The binder covered a mostly helical face of a ChlI/MoxR AAA lid domain-containing protein from Acidobacteriota. This surface combined aliphatic and aromatic side chains with several arginines, and took in a neighboring loop and the N-terminus.

Target sequence: MTQIRVDDSLLDYIMAIVEATRHSEFLPIGVSPRGSIALRRAAQALAYYEGRDYCIPDDIKRLVLPVLAHRVIVSSKYSSPHKRSDEAEAILAEILRNIEVPL

Starting binder, a 121-residue nanobody (VHH): QVQLVESGGGLVQAGGSLRLSCAASGFDFDYYIMHWYRQAPGKEREWVAAIFVFSGFTHYADSVKGRFTISRDNAKNTVYLQMNSLKPEDTAVYYCNVLDLDSEDPDDHYWGQGTQVTVSS

Computed backbone of the complex, before any changes:
Amino acid sequence: MTQIRVDDSLLDYIMAIVEATRHSEFLPIGVSPRGSIALRRAAQALAYYEGRDYCIPDDIKRLVLPVLAHRVIVSSKYSSPHKRSDEAEAILAEILRNIEVPL
Amino acid sequence: QVQLVESGGGLVQAGGSLRLSCAASGFDFDYYIMHWYRQAPGKEREWVAAIFVFSGFTHYADSVKGRFTISRDNAKNTVYLQMNSLKPEDTAVYYCNVLDLDSEDPDDHYWGQGTQVTVSS
């Protein structure tokens, strides 16, 4: 399989997102290092599906929720039981909105 | 040991439908992507569709968008490809493939043996 290129700025972007999940007061368990690997690999897969041999910032942005929402734990203090999946996505979306997208 | 078994292939007339299945076993990955690929005689293998089985996120090749639907049944550890409005150009051996998102090995792909789909004009 051909290697899909991920520029250092995109790797930094991934790590900024992951680190923000680990410092969020709404997420007692944030994304682990394995989660950053999973996000990178998913982004590379998406680039491949779209016929590119490199990732772009949109590959990361589109995959934060589907990849990371299942890899965090939301505080029961801040969510209702029947909405925990929605709350993880809302928390992650807010984190993503506050992190500068590399150009 | 990872095993992927495709089934559901066959002969169908243009405009018809088929549903392929890929039964997966022999692994305990929490976060993986299932793919469908296809290979027509004398052509390169091409990617068709993907599903992130843990989230349900899907993506399709342009040549099959709107006609094919990938889906999952996690209780049966099985992924499906519903193929509608089939064309002779869809004739190929269809393979399923799994990619473990937690693996650091970029070549860590697992393949089934394939199932033949033949679309007559």

Residues were numbered sequentially along each chain, not by an antibody scheme. All structures were computer models, and all binding effects were predicted from them rather than measured. Each mutant was built on, and compared with, the best binder up to that point, called the working design.

## Mutant 1: Y31D

Binder Tyr31, in CDR1, lay against target Arg71 and hydrogen-bonded to the backbone of His70. Relative to the starting design, Y31D was predicted to bind better, and it became the working design. Asp31 contacted both loop residues, with a hydrogen bond to His70 and a salt bridge to Arg71. Binder Phe54 moved onto His70, giving up its backbone hydrogen bond there and its contact with target Val67. Charge pairing with Arg71 probably explained the gain.

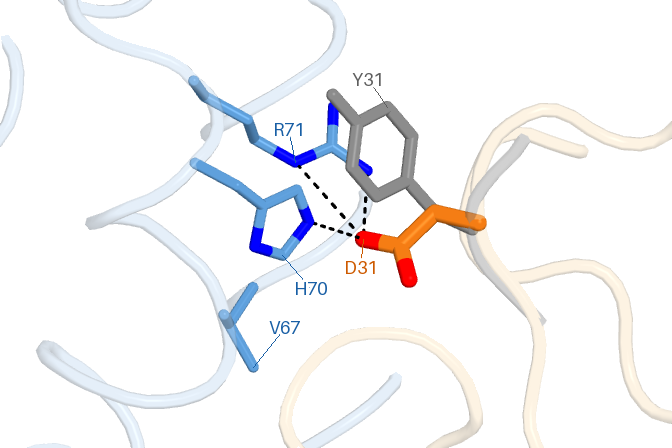
Y31D near Val67, His70 and Arg71, with the old side chain gray, the new one orange and target residues blue. Only one of the repeated predictions is pictured each time, with dashes for its possible hydrogen bonds; the description keeps to bonds found in a majority of the models.

## Mutant 2: F57W/D102E/S103T

In CDR2, Phe57 rested on target Leu63 and Pro66. In CDR3, Asp102 formed salt bridges with target Arg34 and Arg71, and the Ser103 backbone hydrogen-bonded to Arg41. Together, the swaps were a predicted gain for binding and were carried forward. Trp57 additionally reached target Leu46, Glu102 still touched Arg34 but paired only with Arg71, and Thr103 kept the backbone bond. Broader nonpolar coverage by tryptophan may have helped, although no swap was tested alone.

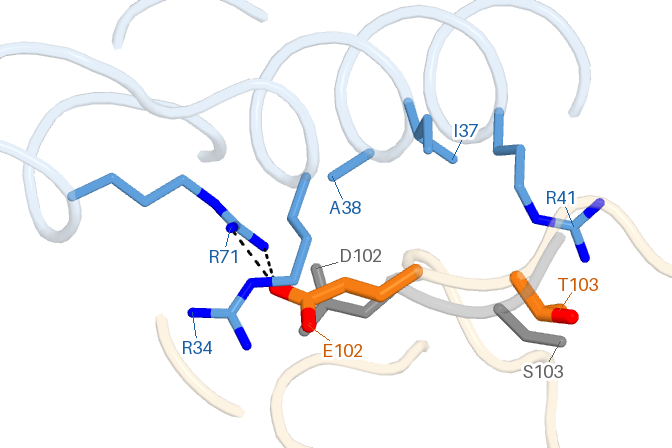
D102E and S103T with target Arg34, Arg41 and Arg71.

## Mutant 3: F54N/E102D

Phe54, in CDR2, leaned on target His70, while binder Glu102 touched Arg34 and paired with Arg71. F54N/E102D was expected to lower affinity sharply. No reliable binding pose emerged, leaving no contacts to interpret. Asp102 had been compatible with binding earlier, which cast some suspicion on Asn54 or the combination.

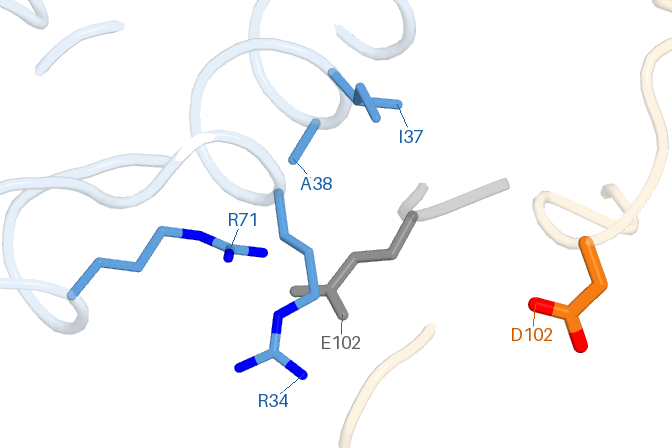
E102D, overlaid on the earlier design's pose, near target Arg34 and Arg71.

## Mutant 4: S55T/E102R/E104Y

Binder Ser55 touched target Pro66, Glu102 paired with Arg71, and Glu104, in CDR3, contacted Ile37 and formed a salt bridge with Arg40. For this mutant, the computed verdict was strongly unfavorable. Thr55 stayed on Pro66 and Tyr104 lay against Ile37 and Arg40, but Arg102 only grazed Ile37. Both salt bridges were gone, and removing acids while adding a positive charge probably suited this arginine-rich patch poorly.

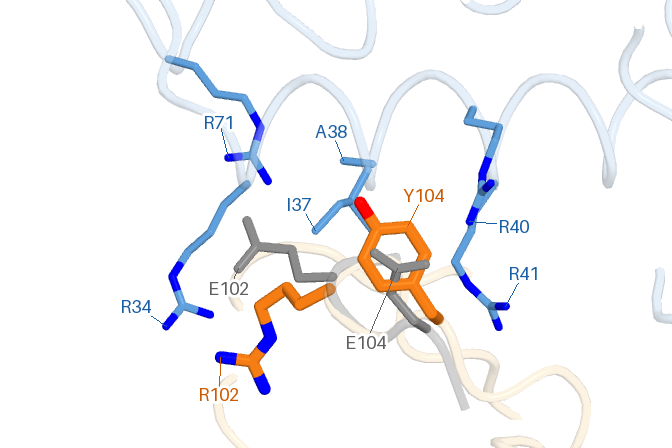
E102R and E104Y among target Arg34, Ile37, Arg40 and Arg71.

## Mutant 5: F54R/E102D

These swaps again replaced binder Phe54, beside target His70, and Glu102, the partner of Arg71. The mutant's predicted grip was far looser than before, and it could not be placed on the target with confidence. Arg54 may have been unwelcome near a basic loop, but its effect could not be separated from that of shortening the acid at 102.

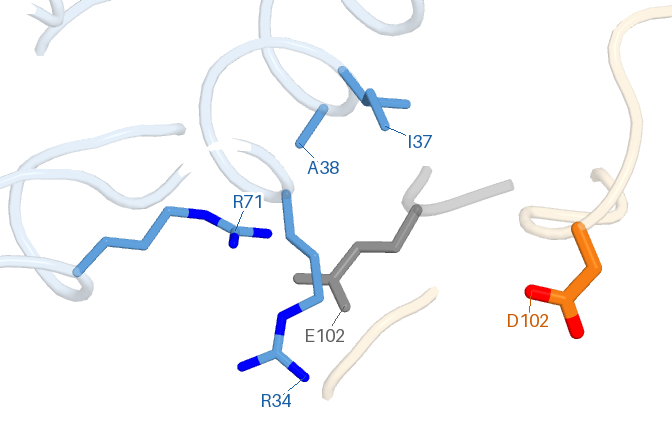
E102D beside target Arg34 and Arg71, with the mutant superposed on the earlier pose.

## Mutant 6: A50Y

Ala50, in CDR2, sat against target Tyr49. With A50Y introduced, the modelled affinity fell steeply. Tyr50 still touched Tyr49, but the binder shifted, separating its His59 from Tyr49 and its framework Tyr37 from target Tyr48. The site apparently had room for a methyl group but not an aromatic ring.

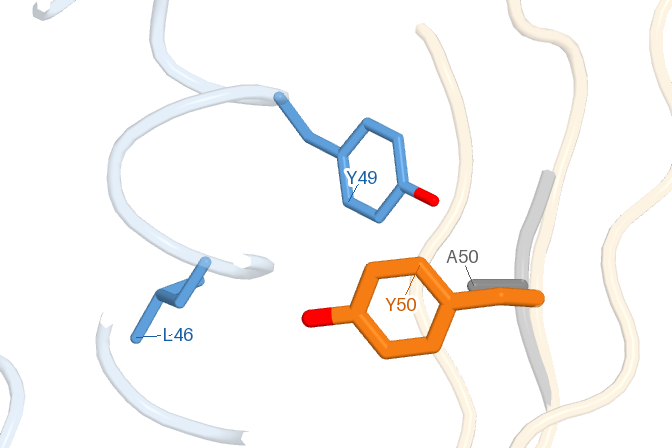
A50Y with target Leu46 and Tyr49.

## Mutant 7: D105R

Asp105, in CDR3, only brushed target Arg41. Relative to the working design, D105R was predicted to bind about the same, and it was not retained. Arg105 was just as peripheral, which probably explained why reversing the charge mattered so little.

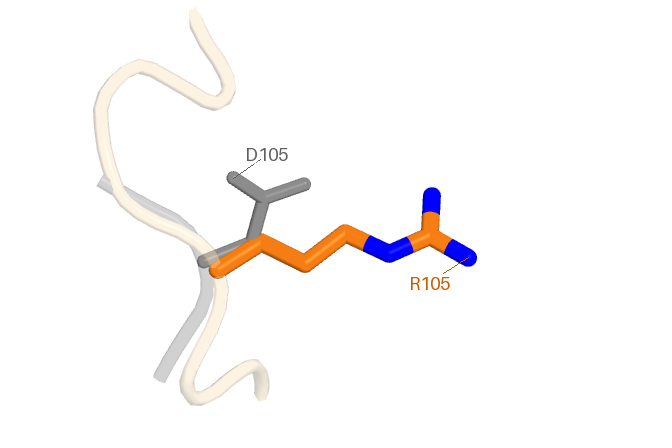
D105R, with no target residue close enough to be drawn.

## Mutant 8: D31N/F54W

Binder Asp31 hydrogen-bonded to target His70 and paired with Arg71, while Phe54 lay on His70. The combination amounted to a predicted loss for binding. Asn31 made a hydrogen bond to Arg71 in place of the salt bridge. Trp54 covered target Val67 and His70 and hydrogen-bonded to His70 and the Pro66 backbone. These added contacts may have failed to offset the missing charge, though the tryptophan could have carried its own cost.

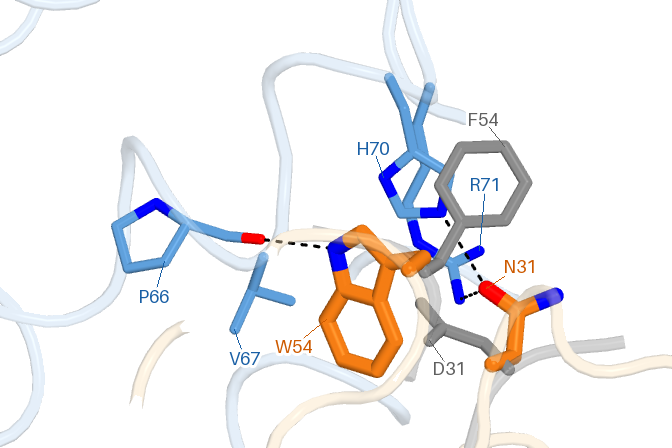
D31N and F54W with target Pro66, Val67, His70 and Arg71.

## Mutant 9: F54G

This swap removed the ring that binder Phe54 rested on target His70. F54G was expected to leave affinity essentially intact, and the working design stayed unchanged. Gly54 scarcely reached His70, while binder Asp31 settled against Arg71. The ring therefore seemed to contribute little overall.

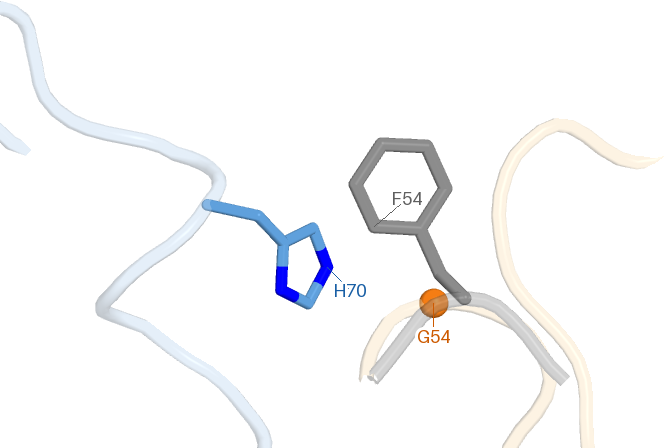
F54G beside target His70.

## Mutant 10: F54R/D100Y/E104H

Binder Phe54 contacted target His70, the backbone of Asp100 in CDR3 hydrogen-bonded to Arg41, and Glu104 touched Ile37 and paired with Arg40. The predicted verdict on these swaps was heavily unfavorable, with no dependable pose. Losing two acids and gaining an arginine plausibly worked against the positively charged surface, but no single swap could be blamed.

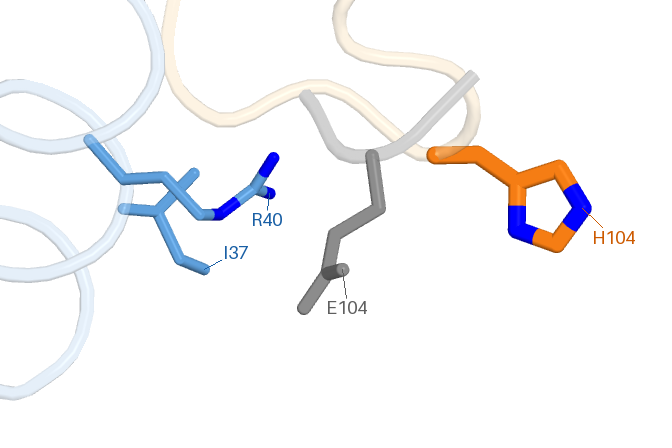
E104H, laid onto the earlier pose, near target Ile37 and Arg40.

## Mutant 11: F52Y

Phe52, in CDR2, nestled among target Ala42, Leu63 and Val67. The F52Y mutant's modelled grip was much looser than before. Tyr52 touched the same residues, so the contacts alone did not explain the drop. One possibility was that its hydroxyl entered a nonpolar site without a hydrogen-bonding partner.

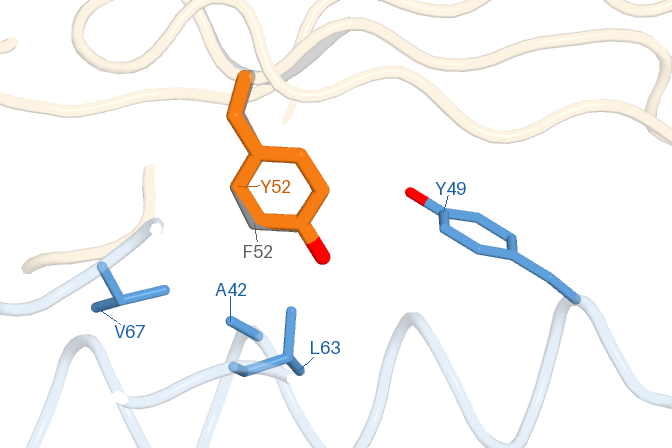
F52Y among target Ala42, Tyr49, Leu63 and Val67.

## Mutant 12: L101Y

Leu101, in CDR3, fitted against target Ala38, Arg41 and Ala42. With L101Y introduced, the predicted affinity dropped substantially. Tyr101 retained only Ala38, and the backbone of binder Asp100 lost its hydrogen bond to Arg41. The larger, rigid ring probably could not occupy the leucine's niche and disturbed the adjoining loop.

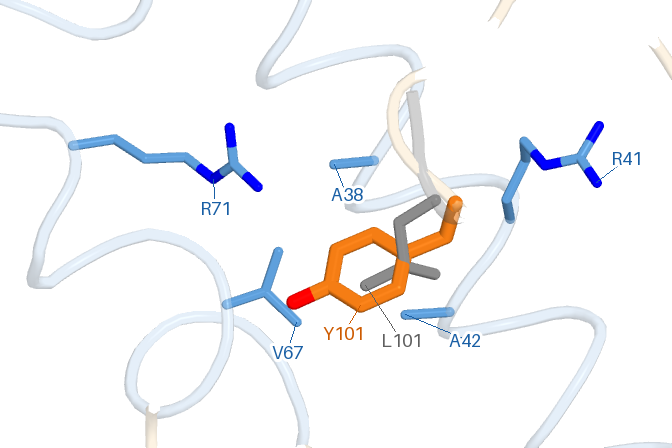
L101Y with target Ala38, Arg41 and Ala42.

## Mutant 13: A50F/F52M/L101R

Binder Ala50 touched target Tyr49, Phe52 contacted Ala42, Leu63 and Val67, and Leu101 lay on Ala38, Arg41 and Ala42. Relative to the working design, the mutant was predicted to bind far worse, and no convincing pose was found. Each position had already proved sensitive alone. Crowding at 50, a lost ring at 52 and a positive charge at 101 could all have contributed.

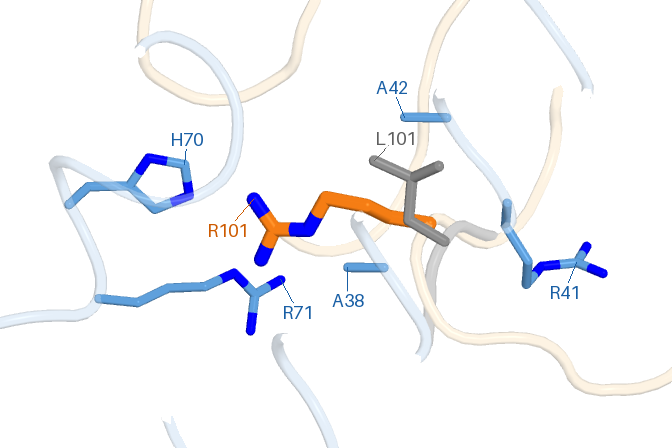
L101R, superposed on the earlier pose, near target Ala38, Arg41 and Ala42.

## Mutant 14: F54Y/S55R/E104G

Binder Phe54 and Ser55 rested on target His70 and Pro66, respectively, and Glu104 engaged Ile37 and Arg40. These swaps were a large predicted loss for binding, and the binder's placement was too uncertain to assign contacts. Added bulk in CDR2, a more positive net charge and a more flexible CDR3 were all possible causes.

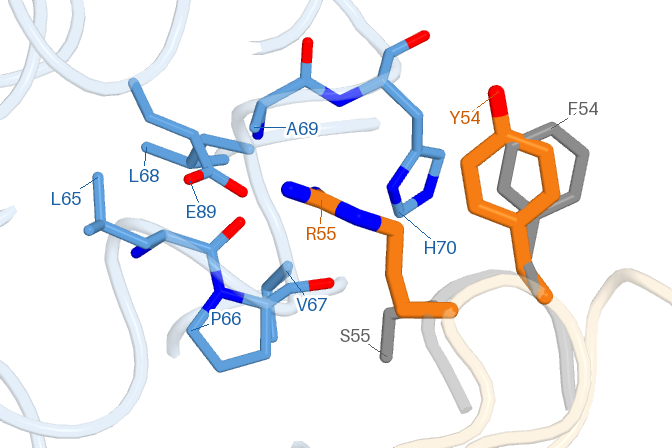
F54Y and S55R, overlaid on the earlier pose, near target Pro66, Val67 and His70.

## Mutant 15: I33L/F54R

Ile33, in CDR1, lightly touched target Ala45 and Tyr49, and binder Phe54 contacted His70. I33L/F54R was expected to reduce affinity greatly. Leu33 remained marginal and Arg54 stayed on His70, but binder Phe52 slid from target Ala42 and Leu63 toward Pro66 and His70. Glu102 also lost touch with target Arg34. Displacing Phe52 from its nonpolar seat was a likely cost, whichever swap caused it.

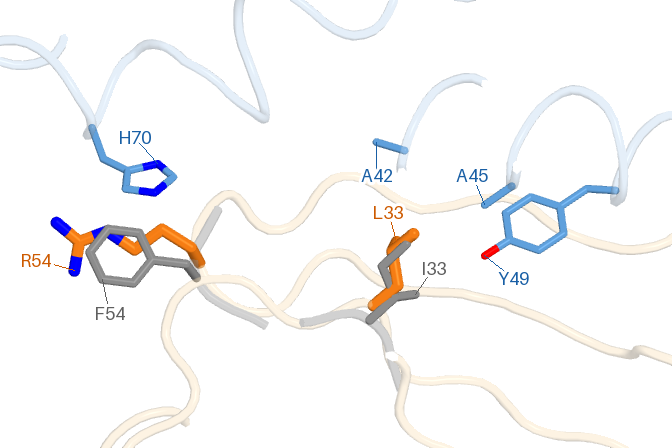
I33L and F54R with target Ala42, Ala45, Tyr49 and His70.

## Mutant 16: D31S/F54W

These swaps replaced binder Asp31, bonded to target His70 and Arg71, and Phe54, which leaned on His70. Here the computed verdict was deeply unfavorable. Ser31 hardly reached Arg71, while Trp54 repeated its contacts from mutant 8. New backbone hydrogen bonds appeared elsewhere, but binder Ser55 left target Pro66 and His109 left Met1. Because the Asn31 counterpart had suffered less, a polar link from position 31 to Arg71 seemed to matter.

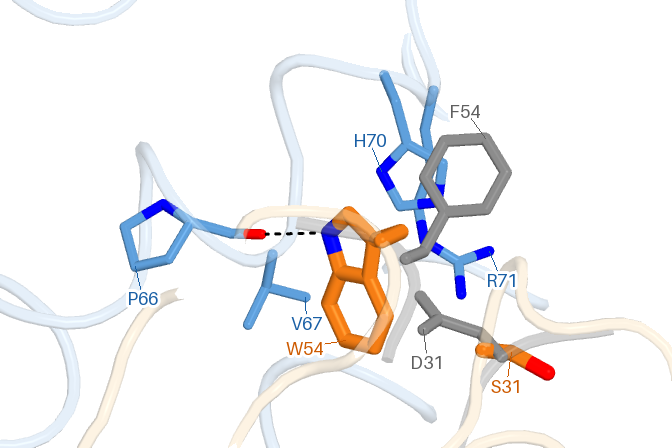
D31S and F54W near target Pro66, Val67, His70 and Arg71.

## Mutant 17: D31T/D105E

Binder Asp31 engaged target His70 and Arg71, whereas Asp105 merely skimmed Arg41. The mutant's predicted grip was looser than before. Thr31 hydrogen-bonded to Arg71 without a salt bridge, and Glu105 made no stable contact with the target. Since position 105 had tolerated even arginine, the lost charge at 31 was the likelier cause.

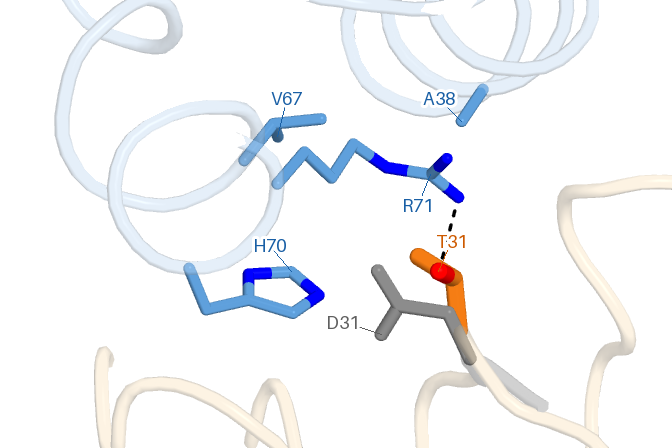
D31T with target His70 and Arg71.

## Mutant 18: F54I/L99M

Binder Phe54 lay on target His70, and Leu99, in CDR3, made only glancing contact with Arg41 and Ala45. With F54I/L99M introduced, the predicted affinity rose, and both swaps were kept. Ile54 preserved the His70 contact, while Met99 pressed against target Met1, Arg41 and Ala45. The longer, flexible methionine may have filled space that leucine left open, although its effect was not isolated from that of Ile54.

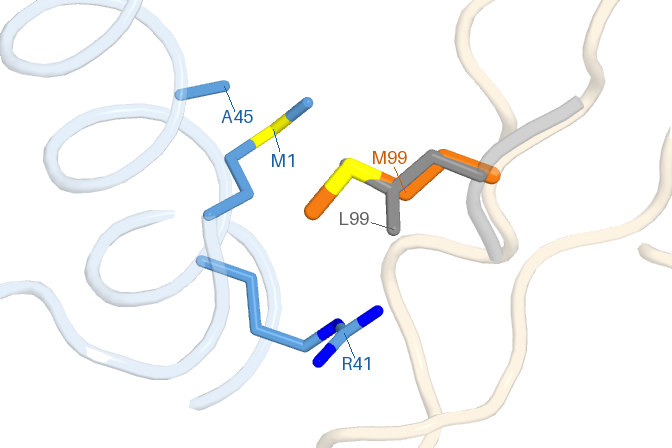
L99M with target Met1, Arg41 and Ala45.

## Final design and target preferences

Mutant 18 was the best design overall, carrying Y31D/F54I/F57W/L99M/D102E/S103T. It was predicted to bind far better than the starting nanobody, and its interface was modelled with confidence.

Final sequence: QVQLVESGGGLVQAGGSLRLSCAASGFDFDDYIMHWYRQAPGKEREWVAAIFVISGWTHYADSVKGRFTISRDNAKNTVYLQMNSLKPEDTAVYYCNVMDLETEDPDDHYWGQGTQVTVSS

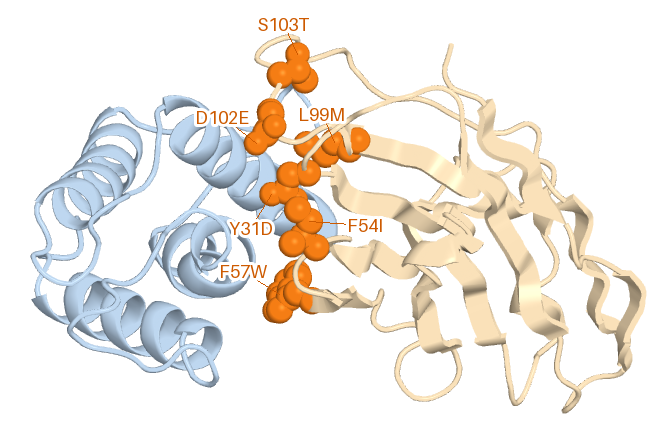
The final complex, with the target pale blue, the binder pale orange and side chains that differ from the start as orange spheres.

Against the target's helices, the predictions favored closely fitting nonpolar side chains: a small Ala50 on target Tyr49, Phe52 among Ala42, Leu63 and Val67, and Leu101 against Ala38, Arg41 and Ala42. Tyrosine at any of these binder positions was heavily penalized. Binder Trp57, over target Leu63 and Pro66, and Met99, reaching Met1, Arg41 and Ala45, extended this core, though both arrived alongside other swaps.

Around the core, the predictions favored acids facing the target's arginines. Evidence was clearest for binder Asp31 against His70 and Arg71, with support only from combined swaps for Glu102 near Arg34 and Arg71 and Glu104 near Ile37 and Arg40. The final model also retained hydrogen bonds from binder His35 to target Tyr49, from His59 to Glu50, and from the backbone at 100 and 103 to Arg41.

Binder position 105 appeared permissive, and position 54 needed no ring, accepting glycine and, alongside Met99, isoleucine. Polar or larger residues at 54 occurred only in combinations with weaker predicted binding. Overall, the predictions favored avoiding extra bulk at 50 and 101, a hydroxyl at 52, a neutral residue at 31, and added positive charge facing the target's arginines.